Antibody Fv variants against an archaeal HicB antitoxin

The target is an archaeal HicB family antitoxin from a type II toxin-antitoxin system: MRSFLVSIQKEDKFFVARCPELGVTSQGKTLEEAQTNIKEAIELYIESFGEDLPREISKPFWTTVEVAHA

The starting binder is an antibody Fv: VH: QVQLVQSGAEVKKPGSSVKVSCKASGYGFTHEILSWVRQAPGQGLEYLGYIFPDNGRTNYNDKFKGRVTITADKSTSTAYMELSSLRSEDTAVYYCARNGSLGDGRGLEVWGQGTMVTVSS VL: DVVMTQSPLSLPVTLGQPASISCRSSQSLLSSDGNTYLYWFQQRPGQSPRRLIYKVSNRASGVPDRFSGSGSGTDFTLKISRVEAEDVGVYYCMQARRNPFTFGQGTKLEIK

The two are predicted to dock like this:
């Protein structure tokens, strides 16, 4: 079992899911569809290129940072 | 509104190469896998391979490995399929197709109009 | 490669009657994610293929409800409850469980 970070953002009428580690993107009309679709795309990517995956050193995290700006 | 528009028909000699274009519109070009499929006259459908347009990585049907090259140009939202060392049995309509996104990530949801490639001496 | 076998290859039907097309795969199309990657396409004369059914039984947008898909594992069926004149064409099953994706031979539906 391996985890990949996926960001999902609503763009116009669709949710767009992006996996930056692999350069894989998918979309869906709901959040849940986008999650399902990106998972299916990543699984296909791994089936095709799984031997080229970088080693997972530690579990990745997303975070936000507040900064002051003018 | 989603469209895949392919380049026009081609007549080629055996041993030469052909490059078919597929211009995408109506969606984010990098958002979905794009596949290539062909159909010889009076015959069924045959899968050539696909590309992840965002990262440029490809998977090819081993039957065509060494002869087929699939590429993508993000700046023009256009994918290409090149088939080299053409033989008469490569005469077919070549389709591009986008993998599905509404409830499915692998189906071929949207198809181009097809490009007839004729290989004759 | 996963071999997809359709039957019948030729299917003459009377208008208004049901039609059934079988598709069998050489390997299970069930994935560990719980999905079964089996698809049906329709190709009308002179046109590009059109997706009818995705993941066994889900109708694509704009596909009439007289089309239905069923099956599991290695055995799948496309049914048309009442054939209409516009249904003339060739029907293909496709698997997307394993690379390369593969199609059945096609079933030509004709009105007799």
């Amino acid at each position: 079992m391996r985890s990949f970070l996926v960001s999902i953002q609503k763009e116009d009428k669709f949710f767009v899911a992006r996996c930056p580690e692999l350069g894989v993107t998918s979309q869906g009309k709901t959040l849940e569809e986008a999650q399902t679709n990106i998972k299916e795309a990543i699984e296909l990517y791994i089936e095709s290129f799984g031997e080229d995956l970088p080693r997972e050193i530690s579990k990745p995290f997303w975070t936000t940072v507040e900064v002051a700006h003018a | 509104q989603v469209q895949l528009v392919q380049s026009g028909a081609e007549v080629k000699k055996p041993g030469s190469s052909v490059k078919v274009s597929c211009k995408a519109s109506g969606y984010g070009f990098t958002h979905e896998i794009l596949s290539w499929v062909r159909q010889a006259p009076g015959q069924g459908l045959e899968y050539l391979g696909y590309i992840f347009p965002d990262n440029g990585r490809t998977n090819y049907n081993d039957k065509f490995k060494g002869r087929v090259t699939i590429t993508a140009d993000k700046s023009t939202s256009t994918a290409y399929m090149e088939l080299s060392s053409l033989r008469s049995e490569d005469t077919a309509v070549y389709y591009c197709a986008r993998n599905g996104s509404l409830g499915d990530g692998r189906g071929l949801e949207v198809w181009g109009q097809g490009t007839m490639v004729t290989v004759s001496s | 490669d996963v071999v997809m076998t359709q039957s019948p290859l030729s299917l003459p039907v009377t208008l208004g009657q049901p039609a059934s097309i079988s598709c069998r795969s050489s390997q299970s199309l069930l994935s560990s994610d719980g999905n079964t990657y089996l698809y049906w396409f329709q190709q009308r004369p002179g046109q590009s293929p059109r997706r009818l059914i995705y993941k066994v039984s889900n109708r694509a947008s704009g596909v009439p409800d007289r089309f239905s898909g069923s099956g599991s594992g290695t055995d799948f069926t496309l049914k048309i409850s009442r054939v209409e004149a516009e249904d003339v064409g060739v029907y293909y099953c496709m698997q997307a469980r394993r690379n390369p994706f593969t199609f059945g031979q096609g079933t030509k539906l004709e009105i007799k």

The site spans strand and helix. Heavy CDR-H1 lies against target strand residues Thr25 to Gln27, while CDR-H2 covers a hydrophobic patch formed by target Val24, Tyr45 and Phe49. CDR-H3 and the light chain face a helical surface where target Asn37 and Leu44 sit among the acidic Glu40, Glu43 and Glu47.

Binder residues are labelled heavy or light and numbered sequentially along each chain. Each variant is ranked against the reference, the best design so far, which is initially the starting Fv. Every structure, and every gain, loss or lack of change, is computed rather than measured.

1. What does light Arg98Lys do in CDR-L3? Result: predicted binding is unchanged. The arginine only grazes target Glu47, and the lysine finds no lasting partner. The replacement preserves the charge at a peripheral position, so little seems to be at stake. The reference stays.

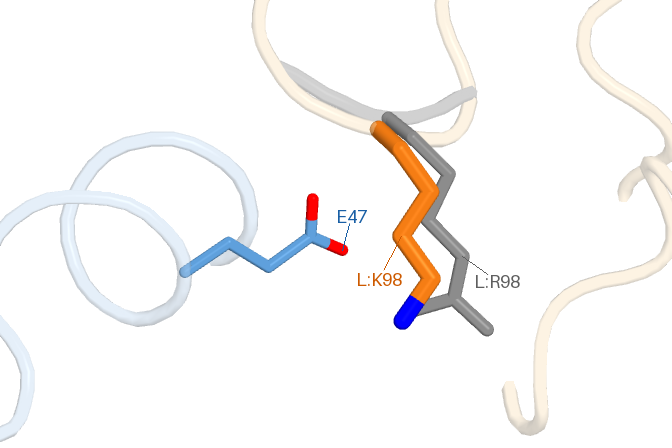
Light Arg98Lys beside target Glu47, with the old side chain gray, the new one orange and the target blue. Only one of the repeated predictions is pictured each time, with dashes for its possible hydrogen bonds; the text follows the consensus of the predictions, so the two can differ.

2. How does heavy Gly103Asp/light Arg98Met, in CDR-H3 and CDR-L3, compare? Result: it is a poorer predicted binder and is dropped. Heavy Gly103 lightly touches target Glu33 and Asn37, but the variant cannot be placed reliably. An aspartate might repel Glu33 or restrict the loop, though its effect cannot be separated from the methionine's.

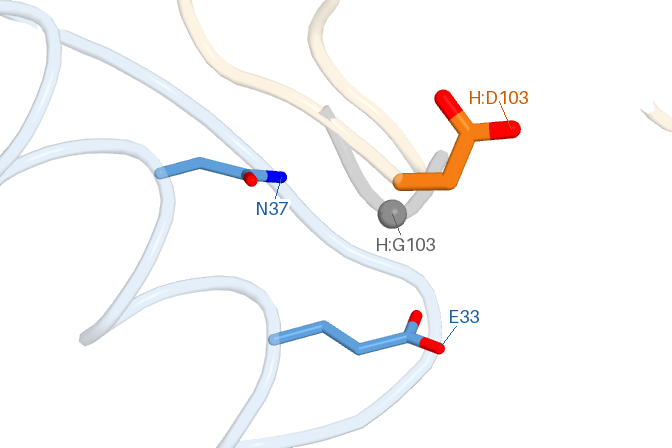
Heavy Gly103Asp with target Glu33 and Asn37.

3. What follows from heavy Asn55Pro in CDR-H2? Result: the predicted effect is negative, and asparagine stays. It hydrogen-bonds to the backbone of target Leu22 and Gly23 and rests against Gly23. The variant has no dependable pose, but proline lacks hydrogen-bond donors and constrains the backbone, either of which could explain the loss.

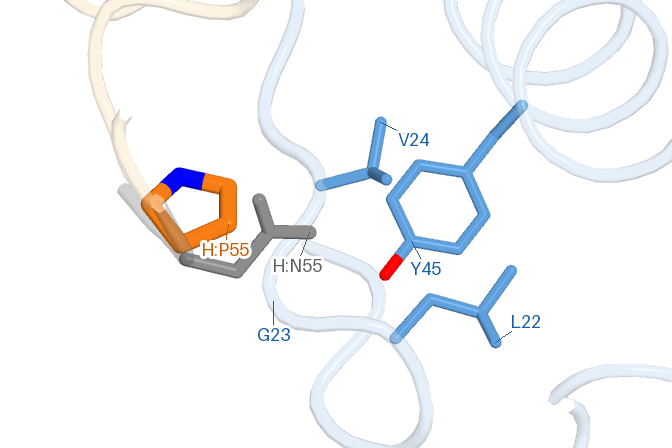
Heavy Asn55Pro with target Leu22, Gly23, Val24 and Tyr45.

4. Does light Arg97Lys in CDR-L3 make a difference? Result: the predicted effect is neutral, and the reference stands. A faint contact with target Glu47 disappears, while neighbouring light Arg98 forms a salt bridge to that glutamate. The loop thus still offers it a positive charge.

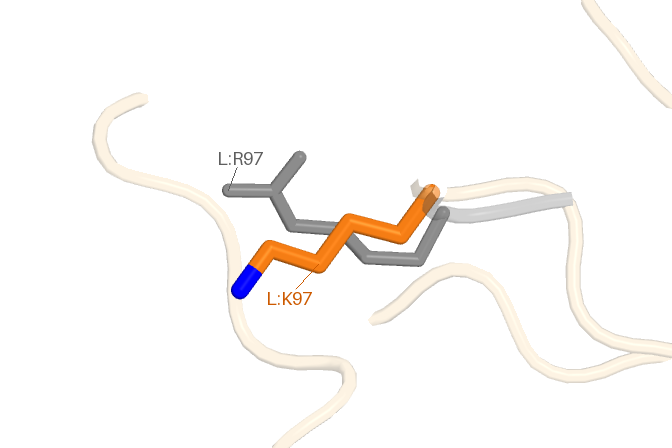
Light Arg97Lys, with no target residue near enough to draw.

5. What happens with heavy Ser101Ala/Gly105Ala in CDR-H3? Result: predicted binding is unchanged, so neither is kept. Heavy Ala101 gives up packing against target Gln27, while heavy Ala105 adds packing against Glu40 and Ala41. Their backbone hydrogen bonds, to target Asn37 and Glu40 respectively, persist, and the packing changes may offset each other.

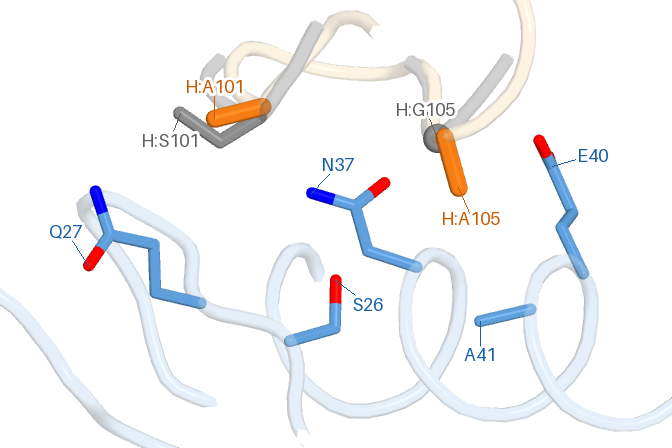
Heavy Ser101Ala/Gly105Ala with target Ser26, Gln27, Asn37, Glu40 and Ala41.

6. How does light Asn99His fare in CDR-L3? Result: it is predicted to bind about equally well and is not adopted. Hydrogen bonds to target Glu47 and Ser48 go, as does the packing of heavy Arg106 against Leu44. In possible compensation, the heavy Gly105 backbone bonds to target Asn37, and light Arg98 pairs with Glu47.

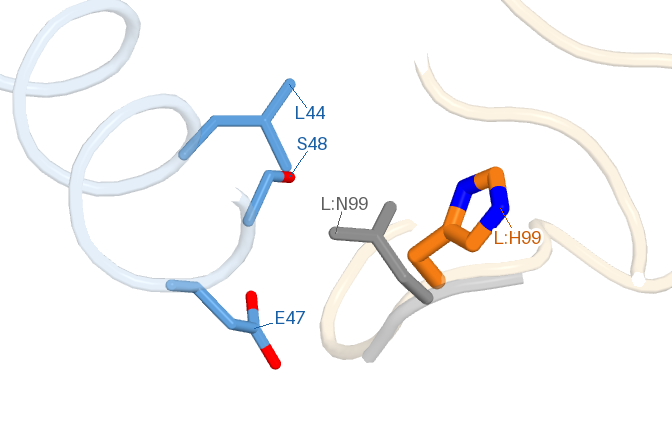
Light Asn99His with target Leu44, Glu47 and Ser48.

7. What if light Arg98Asn removes a charge from CDR-L3? Result: predicted binding is unchanged, as is the reference. The asparagine hydrogen-bonds to target Glu47, and the heavy Gly105 backbone gains a bond to Asn37. New hydrogen bonds may bring little when they merely replace bonds to water.

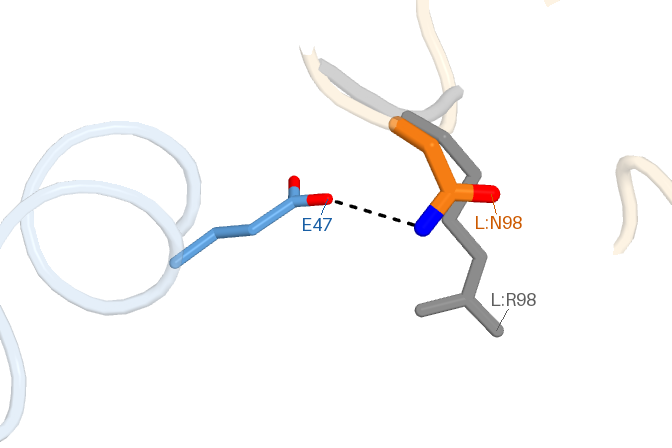
Light Arg98Asn with target Glu47.

8. What is the effect of heavy His31Gln in CDR-H1? Result: predicted binding is reduced, and histidine stays. It lies against target Val16, Thr25 and Gln27, hydrogen-bonds to Arg18 and Gln27, and pairs backbone to backbone with Ser26. The variant's placement is uncertain, but a flexible amide probably cannot reproduce the fit of this compact polar ring.

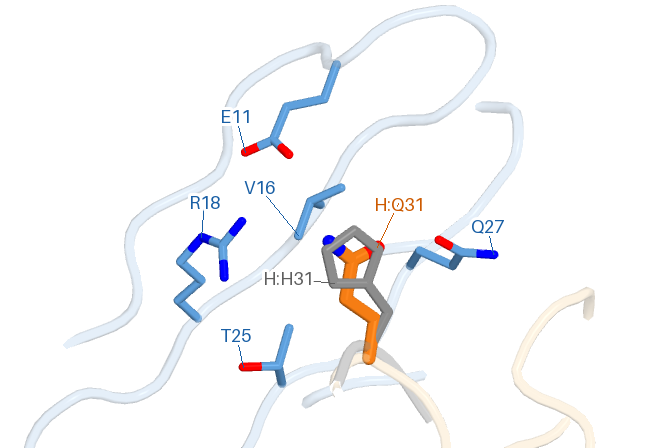
Heavy His31Gln with target Glu11, Val16, Arg18, Thr25 and Gln27.

9. What if heavy Ser101Lys adds a charge to CDR-H3? Result: the predicted effect is neutral, and serine is retained. The lysine loses packing against target Gln27 and sits near the similarly charged Lys29. Its backbone still bonds to target Asn37, as alanine's does, suggesting that the main chain matters more here than the side chain.

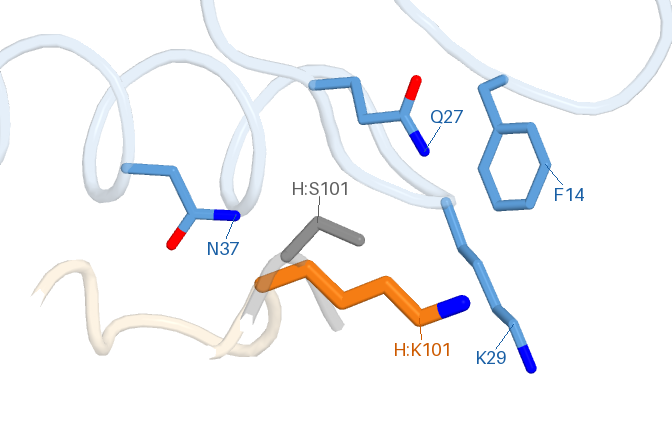
Heavy Ser101Lys with target Phe14, Gln27, Lys29 and Asn37.

10. Where does heavy Phe52Val/Ser101Val, in CDR-H2 and CDR-H3, rank? Result: it is predicted to bind worse and is set aside. No trustworthy pose emerges. In the reference, heavy Phe52 covers target Val24, Tyr45 and Phe49, a patch valine may be too short to span. Heavy position 101 tolerates other replacements, which casts suspicion on Phe52Val without isolating it.

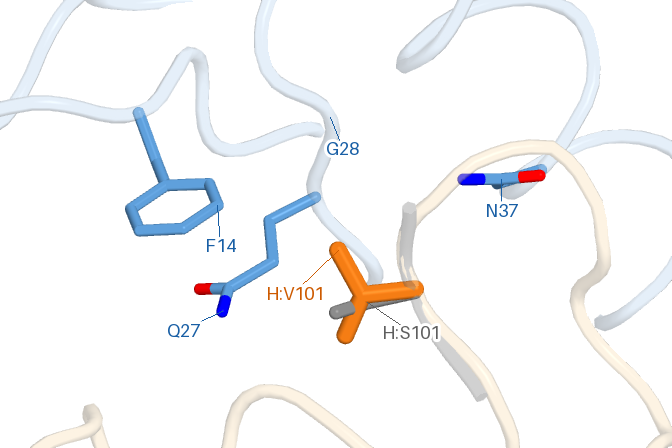
Heavy Ser101Val with target Phe14, Gln27, Gly28 and Asn37.

11. What comes of heavy Leu102Ser/light Tyr37Asn, in CDR-H3 and CDR-L1? Result: predicted binding is improved, and this variant becomes the reference. The leucine leans on target Lys29 and the tyrosine on Glu40, whereas their successors only brush the target. Smaller polar residues may suit this charged surface, but the contacts do not explain the gain, and neither replacement can be credited alone.

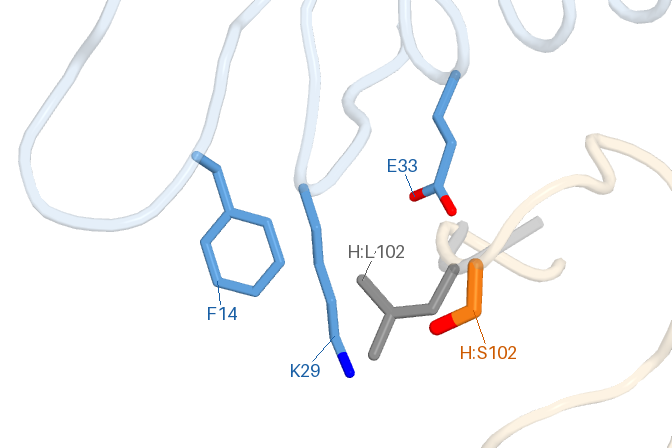
Heavy Leu102Ser with target Phe14, Lys29 and Glu33.

12. Does heavy Gly100Asn in CDR-H3 shift the balance? Result: predicted binding is unchanged, and glycine stays. Neither residue does more than skim the target. Heavy Phe52 gains packing against target Leu44 and heavy Gly103 a backbone bond to Asn37, but CDR-H1 loses hydrogen bonds to target Ser26 and Gln27, perhaps an even trade.

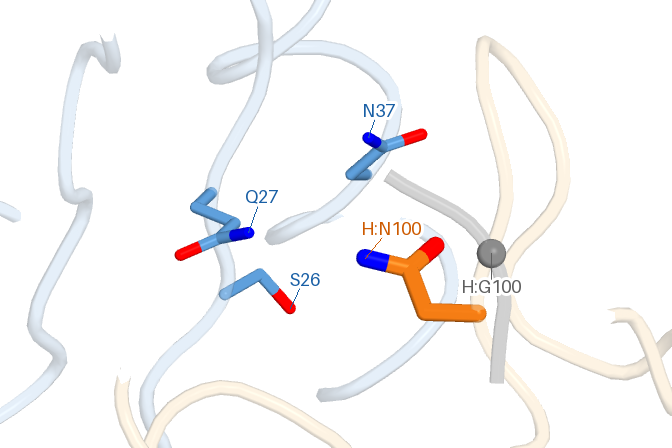
Heavy Gly100Asn with target Ser26, Gln27 and Asn37.

13. What does heavy Thr58Ala do in CDR-H2? Result: it is predicted to stabilize the complex and joins the reference. Both residues make only glancing contact with target Phe49, but nearby heavy Asn55 gains a backbone-to-backbone hydrogen bond with target Gly23. The benefit may be indirect, with a smaller side chain letting the loop settle.

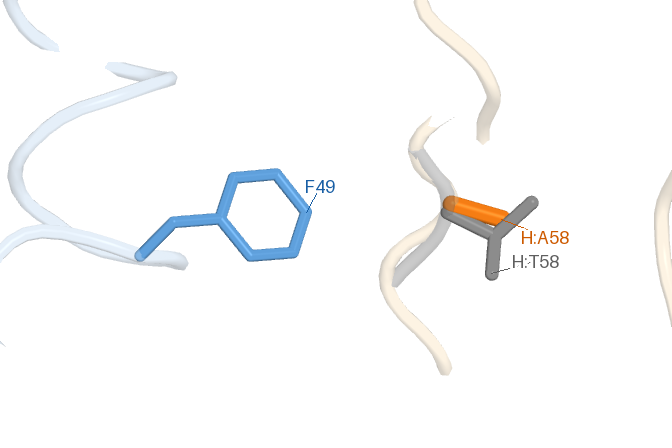
Heavy Thr58Ala with target Phe49.

14. How does heavy His31Ser/light Arg98Gly, in CDR-H1 and CDR-L3, compare? Result: the predicted effect is negative, and neither is kept. Serine touches target Ser26 and Gln27 but no longer Val16 or Thr25, and hydrogen bonds from heavy positions 31, 32 and 101 to that strand vanish. The glycine forfeits only a marginal contact with target Glu47, so the serine is the likelier, though unproven, cause.

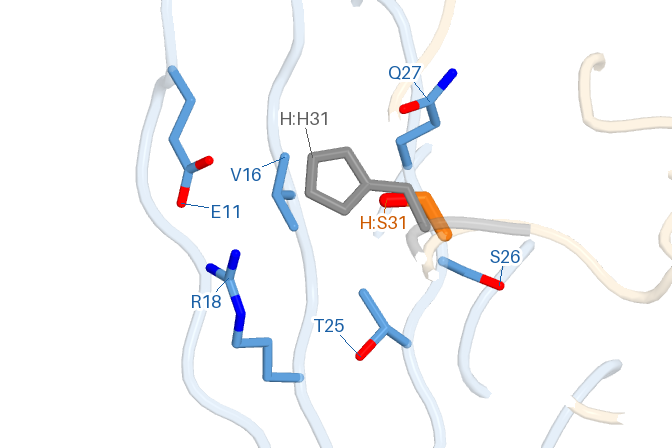
Heavy His31Ser with target Glu11, Val16, Arg18, Thr25, Ser26 and Gln27.

15. What about heavy His31Tyr/light Asp33Ser, in CDR-H1 and CDR-L1? Result: the variant is a poorer predicted binder, so the reference holds. Tyrosine keeps histidine's packing and bonds to target Glu11 and Arg18, yet heavy-chain hydrogen bonds to Ser26 and Gln27 are lost. Light Ser33 removes a like-charge approach to target Glu43 but also a salt bridge to Lys39. The larger ring may displace its loop, although either replacement could be responsible.

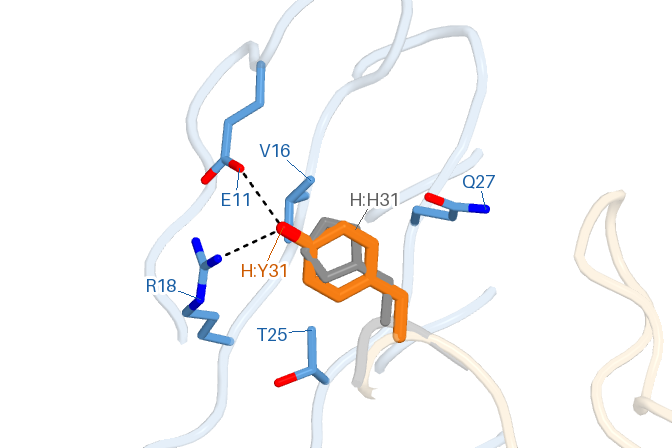
Heavy His31Tyr with target Glu11, Val16, Arg18, Thr25 and Gln27.

16. How does heavy Glu32Phe fare in CDR-H1? Result: it is predicted to bind better and is carried forward. Phenylalanine stays against target Gln27, although hydrogen bonds to Ser26 and Gln27 are lost, including the glutamate's. Meanwhile heavy His31 gains packing against target Ser26, heavy Phe52 reaches Leu44, and the heavy Gly103 backbone bonds to Asn37. Closer packing and avoiding a partly buried charge may outweigh the losses.

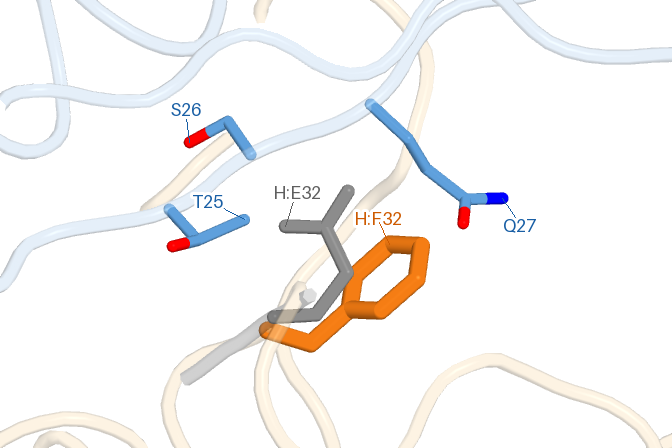
Heavy Glu32Phe with target Thr25, Ser26 and Gln27.

17. What follows from heavy Arg106His in CDR-H3? Result: it is predicted to destabilize the complex, and arginine stays. In the reference, arginine lies against target Leu44 and forms a salt bridge with Glu47. Histidine contacts target Glu40 and Leu44 but lacks the bridge. A shorter, mostly uncharged side chain probably suits this acidic helix less well.

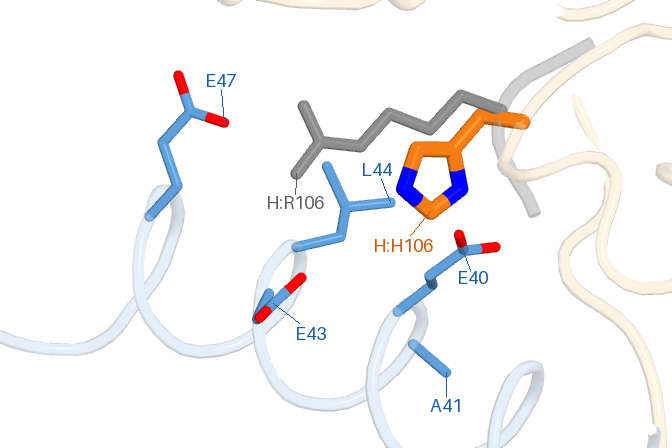
Heavy Arg106His with target Glu40, Ala41, Glu43, Leu44 and Glu47.

18. What happens with heavy Phe52Glu/light Asn99Asp, in CDR-H2 and CDR-L3? Result: predicted binding is greatly reduced, and the pair is dropped. In the reference, heavy Phe52 nestles among target Val24, Ala41, Leu44, Tyr45 and Phe49, and light Asn99 bonds to Ser48. The variant cannot be positioned with confidence. Putting a charge in that hydrophobic patch is probably costly, and the aspartate may also repel target Glu47.

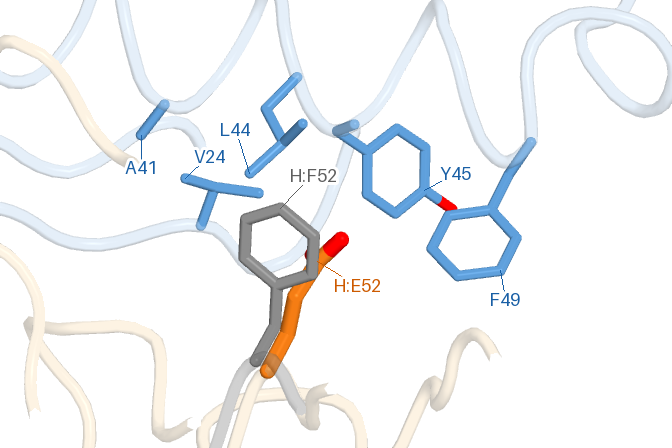
Heavy Phe52Glu, overlaid on the reference pose, with target Val24, Ala41, Leu44, Tyr45 and Phe49.

The best design of the series carries heavy Glu32Phe/Thr58Ala/Leu102Ser and light Tyr37Asn. It is a far better predicted binder than the start, and its interface is modelled with moderate confidence.

Its sequence is: VH: QVQLVQSGAEVKKPGSSVKVSCKASGYGFTHFILSWVRQAPGQGLEYLGYIFPDNGRANYNDKFKGRVTITADKSTSTAYMELSSLRSEDTAVYYCARNGSSGDGRGLEVWGQGTMVTVSS VL: DVVMTQSPLSLPVTLGQPASISCRSSQSLLSSDGNTNLYWFQQRPGQSPRRLIYKVSNRASGVPDRFSGSGSGTDFTLKISRVEAEDVGVYYCMQARRNPFTFGQGTKLEIK

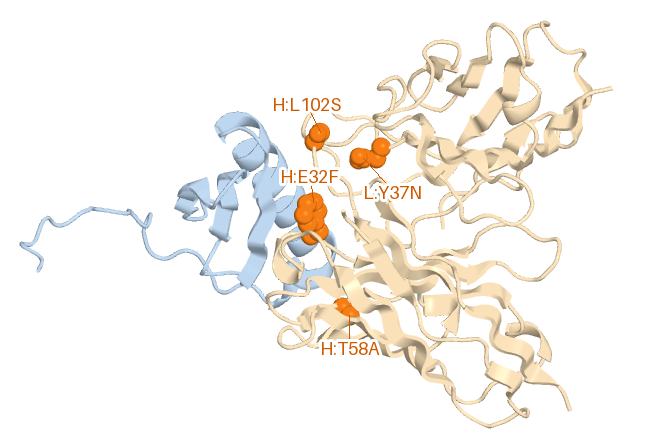
The whole final complex, with the target pale blue, the binder pale orange and side chains that differ from the start as orange spheres.

Against this target, the predictions favor an aromatic side chain at heavy position 52, covering the hydrophobic patch between target Val24 and the helix. Beside it they favor heavy Asn55, which bonds to the target backbone, and a small alanine at heavy position 58. Along the target strand around Gln27, they prefer a compact polar ring, heavy His31, followed by phenylalanine rather than glutamate.

On the acidic helix, the favored design uses the long, positive heavy Arg106 to reach target Leu44 and Glu47, while the CDR-H3 backbone bonds to Asn37 and Glu40. The smaller polar heavy Ser102 and light Asn37 are favored as a pair. Salt bridges from heavy Arg57 to target Asp52 and from light Lys55 to target Glu40 appear in both the starting and final models, but are untested.

Heavy positions 100 and 101 and light positions 97 to 99 accept the single replacements tried without predicted gain. The predictions argue against proline at heavy 55, histidine at heavy 106 and replacing heavy His31. On the evidence of paired replacements only, they also disfavor an acid at heavy 103 and a small or, above all, acidic side chain at heavy 52.